The target is a sequence from subunit B of the Na(+)-translocating NADH-quinone reductase of Vibrio. Its site combines strands bearing both hydrophobic and charged side chains with a short helix and neighbouring loops.

Target sequence: MELLIESLEGDIYLAYQVQGTHKAPLRDQHNNPRTFRSLEQVREHCSGENYQSASLLQATAYDEMCGFGESERNATVMNLNWF

The binder is a nanobody (VHH) that starts as: QVQLQESGGGLVQTGGSLRLSCKASGRNFVPVIVAWSRQAPGKQREFVASINDLTGGTYYSGSVKGRFTVSRDNAKETVYLQMNDLKPEDSAVYYCAALVVIFSGGSASRALYWGRGTQVTVSS

This is the structural model for those sequences.
């Protein structure tokens, strides 16, 4: 099971559990996608789970990638080495 | 590996509709952005529409905004392009492309894949 973290504007993060080709957001007690305010908050929330890796997808290029064939700038994936 | 397969192309009359499908298959990957592009004979490939597969955000070129809708069905791992009010100038080969994250050996990387395309022909 892999942990994928997406950074959003305003220092907000979403976290996803990935198994094979299936992805699911971590959710709050109201079944909404849970937001986190830091990578450390995500790490603490996910400690004690059986993740094989944690990766950060930086979304700073998403607005620039709206024209997919028009931009060489793509989302960046960073391995966090938490596990 | 990831493979993309487009379907749903064909011949349609002006003012008609078609729905294209793009299905991604493979192991240990997740799509991030799926986009549709098109290329008419003698012209450069142009962006049509895209969807952020994580957030659901959508983007459209000006030439198709209001007529085309990109969407996804996560249960079927399929992205659709609904094309309404088709015009002869929409005739082209339509390509699906996907920016994905691939997980291997305890790490992740990004990769870009293209489908082989599907022909859309709009007759007057």
């Amino acid at each position: 099971m892999e942990l994928l973290i997406e950074s959003l504007e305003g220092d907000i993060y979403l976290a996803y559990q990935v198994q094979g080709t299936h992805k699911a957001p971590l959710r709050d007690q109201h079944n909404n996608p849970r937001t986190f305010r830091s990578l450390e908050q995500v790490r603490e929330h996910c400690s004690g789970e059986n993740y094989q890796s944690a990766s950060l997808l930086q979304a700073t290029a998403y607005d620039e990638m709206c024209g997919f064939g028009e931009s060489e700038r793509n989302a960046t994936v960073m391995n966090l080495n938490w596990f | 590996q990831v493979q993309l397969q487009e379907s749903g192309g064909g011949l349609v009359q002006t003012g008609g509709s078609l729905r294209l499908s793009c299905k991604a298959s493979g192991r240990n990957f997740v799509p991030v952005i799926v986009a549709w592009s098109r290329q008419a004979p003698g012209k450069q490939r142009e962006f049509v529409a895209s969807i952020n597969d994580l957030t659901g955000g959508t983007y459209y070129s000006g030439s198709v905004k209001g007529r085309f809708t990109v969407s996804r069905d996560n249960a079927k791992e399929t992205v659709y392009l609904q094309m309404n009010d088709l015009k002869p100038e929409d005739s082209a080969v339509y390509y699906c492309a996907a920016l994905v994250v691939i997980f291997s050996g305890g790490s992740a990387s990004r990769a870009l894949y293209w489908g082989r395309g599907t022909q859309v022909t709009v007759s007057s």

Residues are numbered sequentially along each chain, not by an antibody scheme. All structures and outcomes here are model predictions, not experimental results. Each design makes one swap in the reference, the best design so far, which is initially the starting nanobody.

## Design 1: position 110

What does swapping R to P at position 110, in CDR3, do?

Predicted affinity is much higher, and this design becomes the reference. Arginine and proline both rest against target V77, so the contacts alone do not explain the gain. Proline restricts the backbone and may hold the loop in a useful shape, while also removing a charge beside a hydrophobic residue.

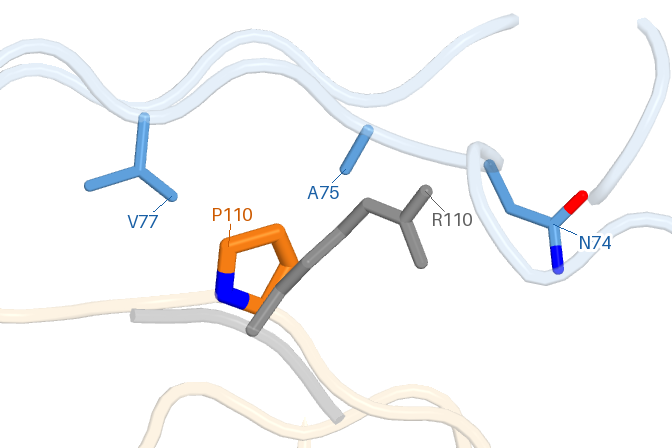
R to P at position 110, with the old side chain gray, the new one orange and target N74, A75 and V77 blue. In every panel, a dashed line is a polar contact in that particular model; the discussion ignores those that don't recur across predictions.

## Design 2: position 103

How does F to Y at position 103, in CDR3, compare?

Predicted affinity is about the same, so the reference stands. Tyrosine keeps phenylalanine's contacts with target E2 and V18 but loses L4. Meanwhile, binder L54 reaches target L4 and binder N52 gains a hydrogen bond to target E6, so the changes may balance.

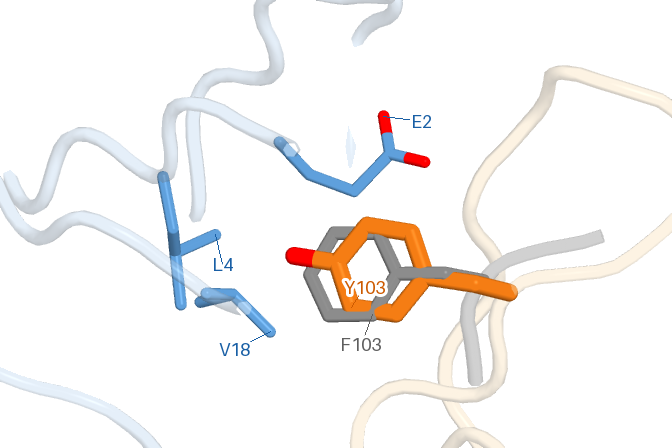
F to Y at position 103, beside target E2, L4 and V18.

## Design 3: position 97

What follows from A to F at position 97, at the base of CDR3?

The design has lower predicted affinity, and alanine stays. Alanine lies against target F68, whereas phenylalanine meets M65 instead. Binder F47 gains contact with target Y62, and binder N52 bonds to target E6, without making up the difference. A small side chain probably leaves room for the F68 ring.

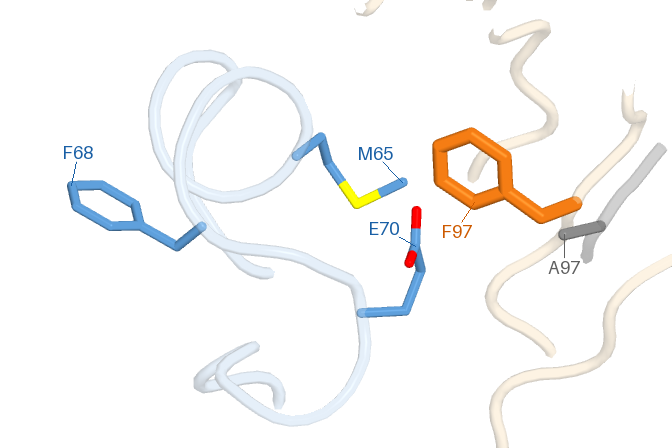
A to F at position 97, with target M65, F68 and E70.

## Design 4: position 33

What is the effect of I to S at position 33, in CDR1?

The swap lowers predicted affinity and is dropped. Isoleucine touches target D63, E64 and F68, but serine reaches only F68, and binder E77 loses its hydrogen bond to target T21. A small polar group seems unable to replace isoleucine's hydrophobic bulk.

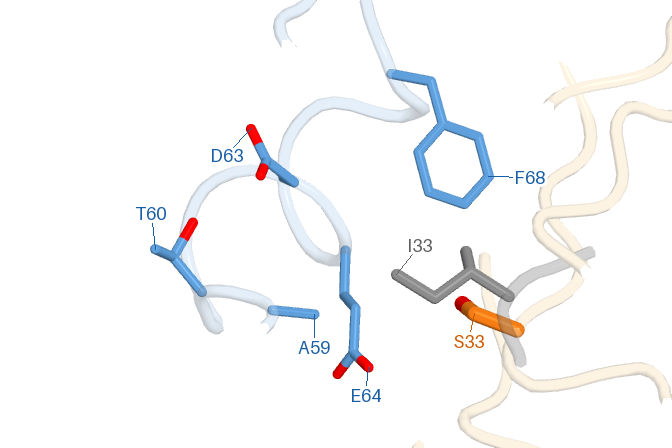
I to S at position 33, near target D63, E64 and F68.

## Design 5: position 26

How does the nanobody respond to G to F at position 26, in CDR1?

Its predicted affinity is lower, so glycine remains. Glycine only grazes target T21, and phenylalanine finds no lasting partner. The pose shifts: binder F29 and E77 lose target T21, while binder N52 and T55 gain target E6 and L14, respectively. Glycine may allow a loop shape that keeps T21 engaged.

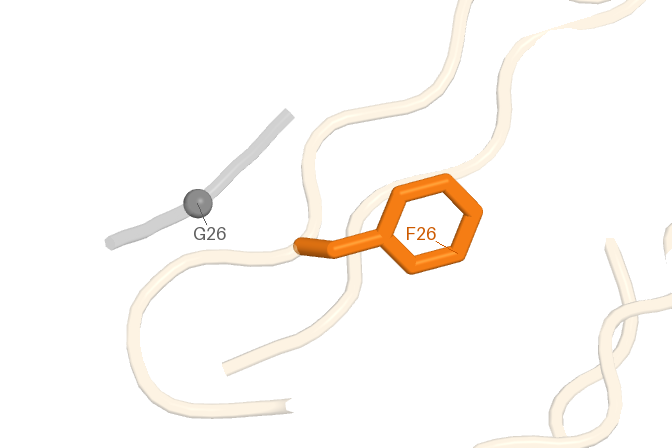
G to F at position 26, with the old binder laid onto the new pose.

## Design 6: position 54

What happens with L to W at position 54, in CDR2?

Predicted affinity is much lower, and leucine is retained. Leucine nestles among target E6, Y16 and K23, with a backbone hydrogen bond to Y16. Tryptophan extends to target L4 and L57 as well, but that bond disappears. The large ring may displace the backbone, so touching more residues need not mean fitting better.

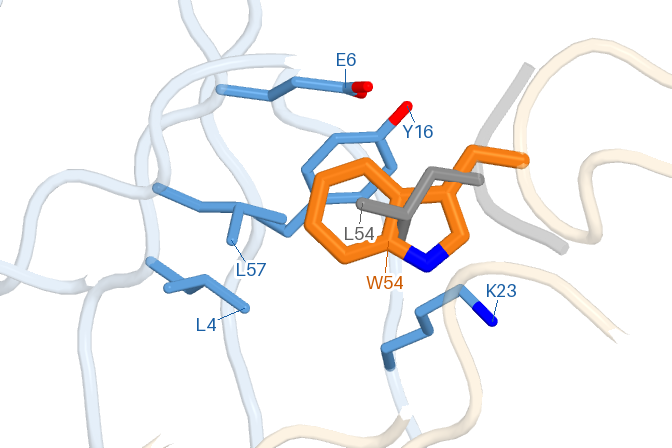
L to W at position 54, among target L4, E6, Y16, K23 and L57.

## Design 7: position 99

Where does L to P at position 99, in CDR3, leave the design?

It falls far below the reference in predicted affinity and is discarded. Leucine contacts target F68 and A75, whereas the proline variant cannot be placed reliably on the target. Proline has less reach and no backbone amide hydrogen, so it may both remove hydrophobic contact and distort CDR3.

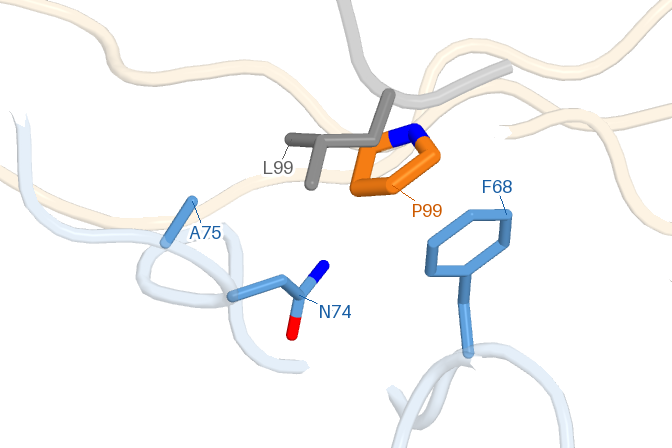
L to P at position 99, with the variant laid onto the earlier design's pose near target F68, N74 and A75.

## Design 8: position 26

What does G to L at position 26, in CDR1, bring?

It brings lower predicted affinity, leaving the reference unchanged. Glycine's faint contact with target T21 goes, leucine makes no stable replacement, and binder F29 and E77 again lose T21. Both swaps here separate binder R72 from the like-charged target K23, yet neither benefits overall. Their shared losses suggest that glycine's flexibility or small size matters.

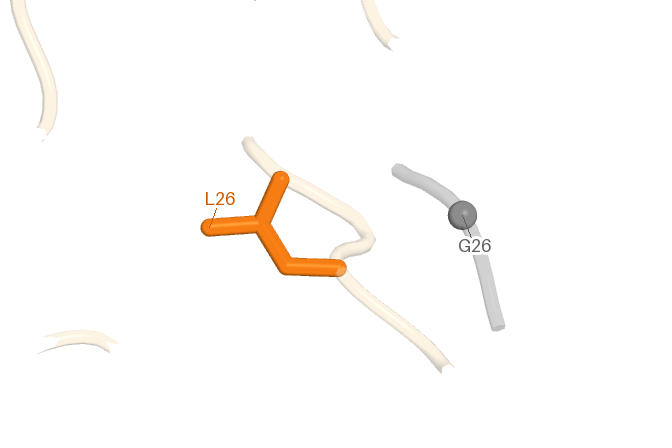
G to L at position 26, with the old binder overlaid on the new pose.

## Design 9: position 30

How does V to Y at position 30, in CDR1, fare?

Predicted affinity drops sharply, so valine stays. Valine fits against target V18, T21 and K23, while tyrosine leaves the binding arrangement uncertain. The likely reason is that a space suited to a short branched side chain cannot hold a long aromatic one.

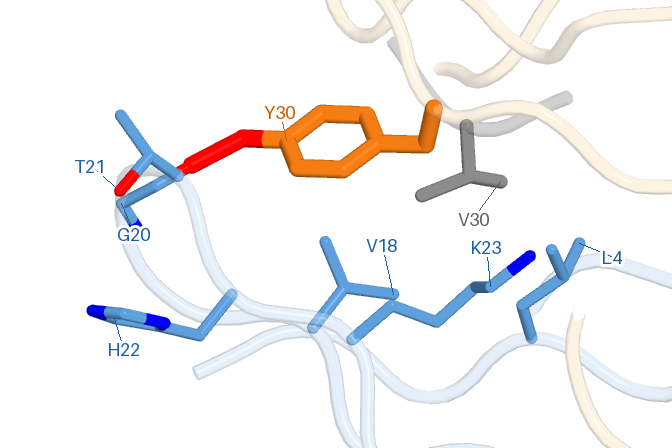
V to Y at position 30, near target V18, T21 and K23.

## Design 10: position 55

What comes of T to N at position 55, in CDR2?

Predicted affinity is higher, and the new reference carries N55 alongside P110. Threonine hardly reaches target E6, but asparagine forms a hydrogen bond with it. Binder N52 also bonds to E6, and binder L54 adds contact with target L4. The longer amide side chain plausibly puts a donor within reach of the carboxylate and steadies the loop.

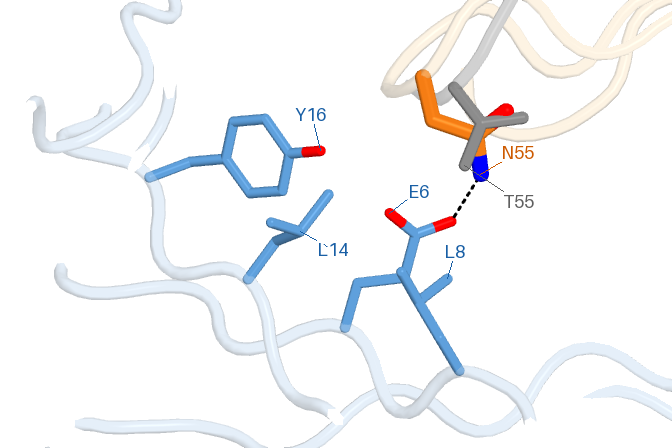
T to N at position 55, with target E6, L8, L14 and Y16.

## Design 11: position 27

How does R to Y at position 27, in CDR1, turn out?

The result is lower predicted affinity, and arginine is kept. Both side chains merely brush target T21, so the contacts do not explain the decline.

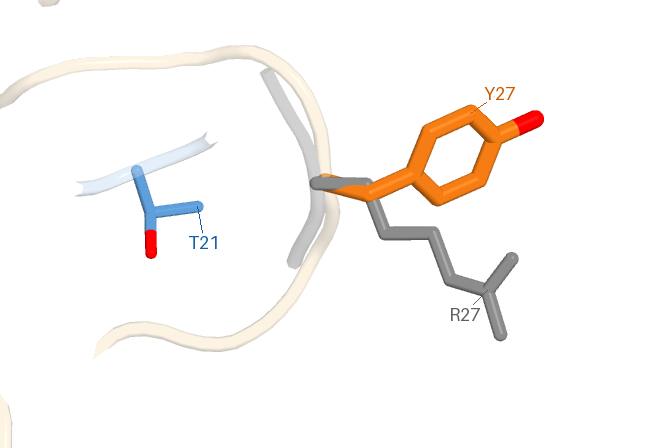
R to Y at position 27, beside target T21.

## Design 12: position 108

What does A to L at position 108, in CDR3, change?

It makes predicted affinity much lower and is not carried forward. Alanine forms a backbone hydrogen bond with target N79, but with leucine no dependable complex emerges. Such a bond requires close approach, which the bulkier side chain may prevent.

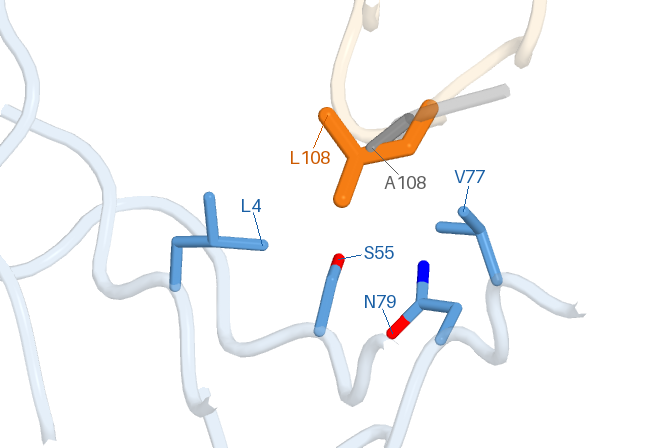
A to L at position 108, with target L4, S55, V77 and N79.

## Design 13: position 54

What is the outcome of L to S at position 54, in CDR2?

Serine gives lower predicted affinity, so the reference holds. Leucine's packing against target L4, E6, Y16 and K23 gives way to hydrogen bonds with E6 and Y16, while binder N52 and N55 lose their bonds to E6. New contacts from binder P31 to target K23 and binder V101 to target L57 do not compensate. Together with the tryptophan result, this suggests a need for a medium-sized hydrophobic residue.

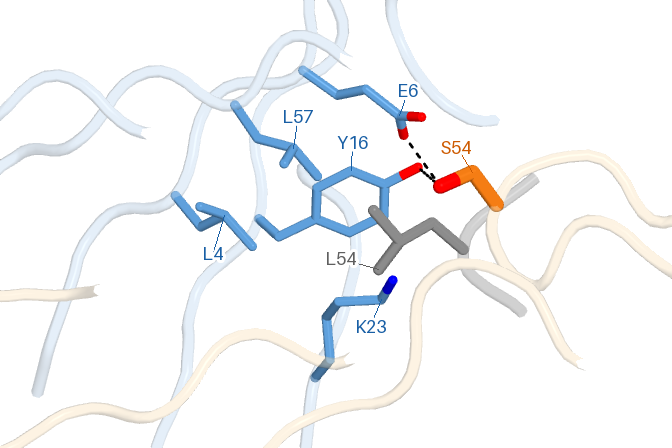
L to S at position 54, among target L4, E6, Y16, K23 and L57.

## Design 14: position 32

What results from V to A at position 32, in CDR1?

This design has higher predicted affinity and becomes the reference, adding A32 to N55 and P110. Valine sits against target L57, which alanine scarcely touches. Binder V101, however, now settles against target L4, L57 and V77. Trimming one side chain apparently lets a neighbouring loop cover the hydrophobic patch more fully.

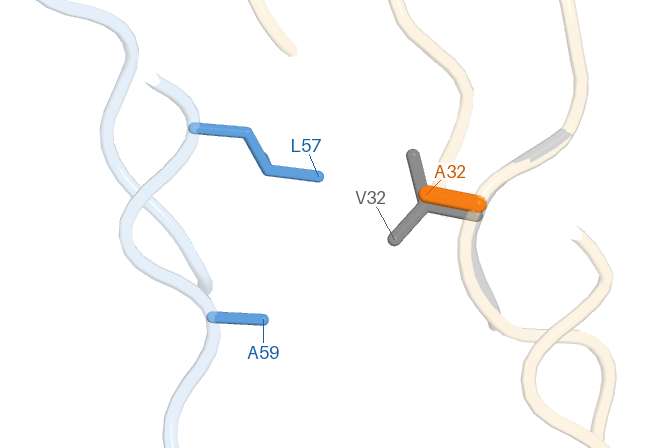
V to A at position 32, beside target L57 and A59.

## Design 15: position 107

How does S to R at position 107, in CDR3, affect the design?

Predicted affinity is essentially unchanged, and serine stays. Either residue makes only glancing contact with target N79, so the added positive charge appears to find no partner.

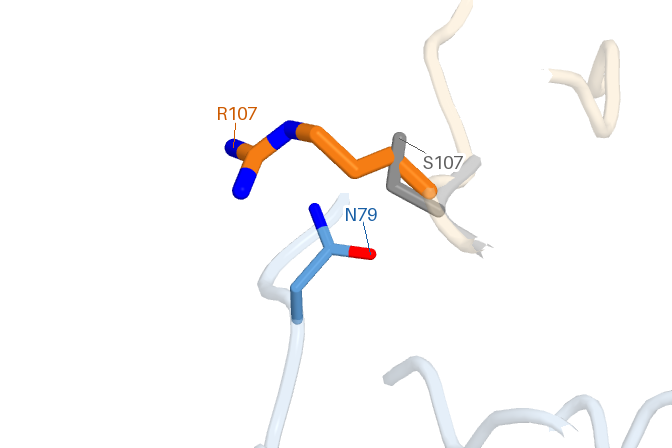
S to R at position 107, beside target N79.

## Design 16: position 33

What about I to N at position 33, in CDR1?

Predicted affinity is far lower, so isoleucine remains. Contacts with target E64 and F68 are exchanged for Y62 and M65. Binder F47 also loses target M65 and G67, binder S50 loses its hydrogen bond to the target E64 backbone, and binder R72 approaches the like-charged target K23. As with serine, a polar replacement seems to undermine a hydrophobic anchor.

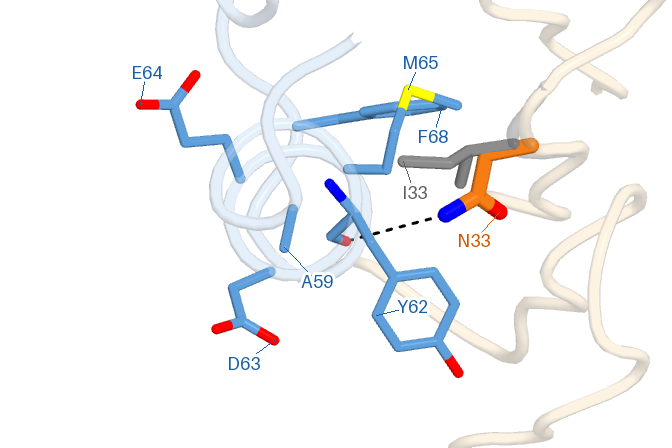
I to N at position 33, near target Y62, E64, M65 and F68.

## Design 17: position 107

What does S to E at position 107, in CDR3, do?

The design is roughly level with the reference in predicted affinity and does not replace it. Glutamate lies more fully against target N79 than serine does, to no clear benefit. Since either charge is tolerated, this side chain probably contributes little.

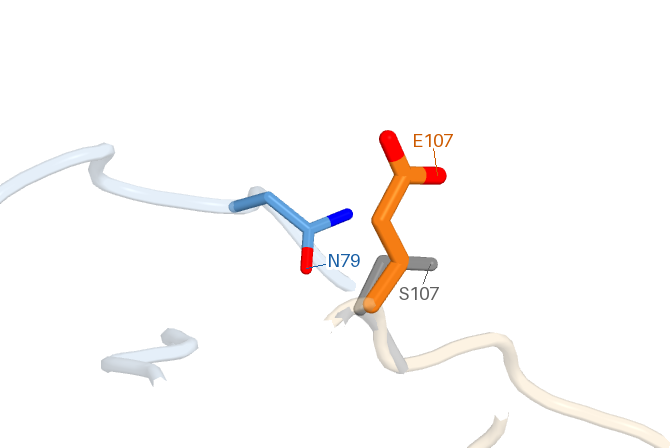
S to E at position 107, next to target N79.

## Design 18: position 98

How does A to L at position 98, in CDR3, compare?

Its predicted affinity is much lower, and alanine is retained. Alanine just skims target F68, and leucine has no consistent target contact. Elsewhere, binder V30 loses target T21, binder F47 loses target G67, and binder D53 loses its backbone hydrogen bond to target K23, which binder R72 now approaches. These scattered changes suggest that the extra bulk disturbs the nanobody's own loop packing.

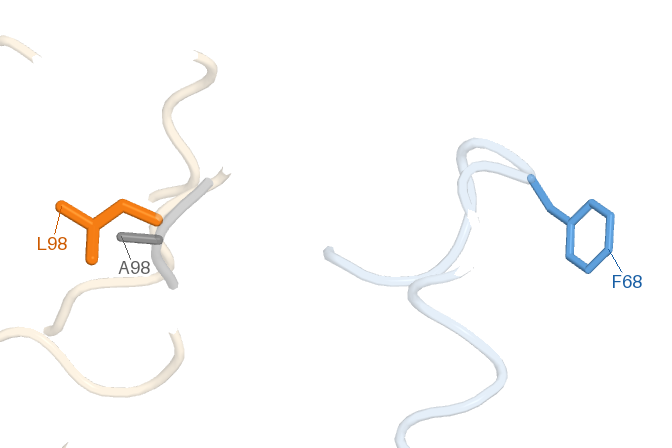
A to L at position 98, beside target F68.

## What the target wants

The best design overall is design 14, combining R to P at position 110, T to N at position 55 and V to A at position 32. Its predicted affinity is much higher than the starting nanobody's, and its interface is modelled with confidence.

Final sequence: QVQLQESGGGLVQTGGSLRLSCKASGRNFVPAIVAWSRQAPGKQREFVASINDLNGGTYYSGSVKGRFTVSRDNAKETVYLQMNDLKPEDSAVYYCAALVVIFSGGSASPALYWGRGTQVTVSS

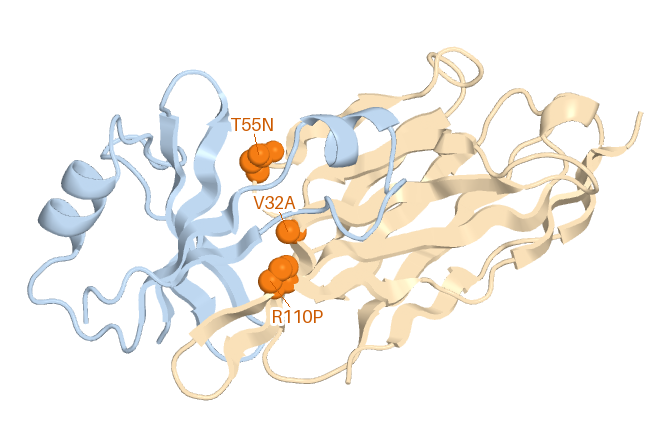
The whole final complex, with the target pale blue, the binder pale orange and the side chains that differ from the start as orange spheres.

The predictions favor a hydrophobic cradle for target F68, built from binder I33, A35, A97, L99, L112 and W114, with binder F47 against the adjoining helix. Within it, positions 33 and 99 suit branched hydrophobic side chains, while position 97 suits a small one.

Across the strands, they favor a medium-sized leucine at binder position 54, flanked by N52 and N55 donating hydrogen bonds to target E6, with binder D53 forming a salt bridge to target K23. Compact binder V30 fits beside target V18 and T21, and small binder A32 appears to let V101 reach the hydrophobic patch around target L57. In CDR3, proline is preferred at position 110, against target V77, and alanine at position 108, whose backbone bonds to target N79.

The predictions disfavor added bulk at binder positions 26, 30, 54, 97, 98 and 108, small polar residues at 33 and 54, proline at 99 and tyrosine at 27. They tolerate tyrosine at 103 and either charge at 107, without rewarding them.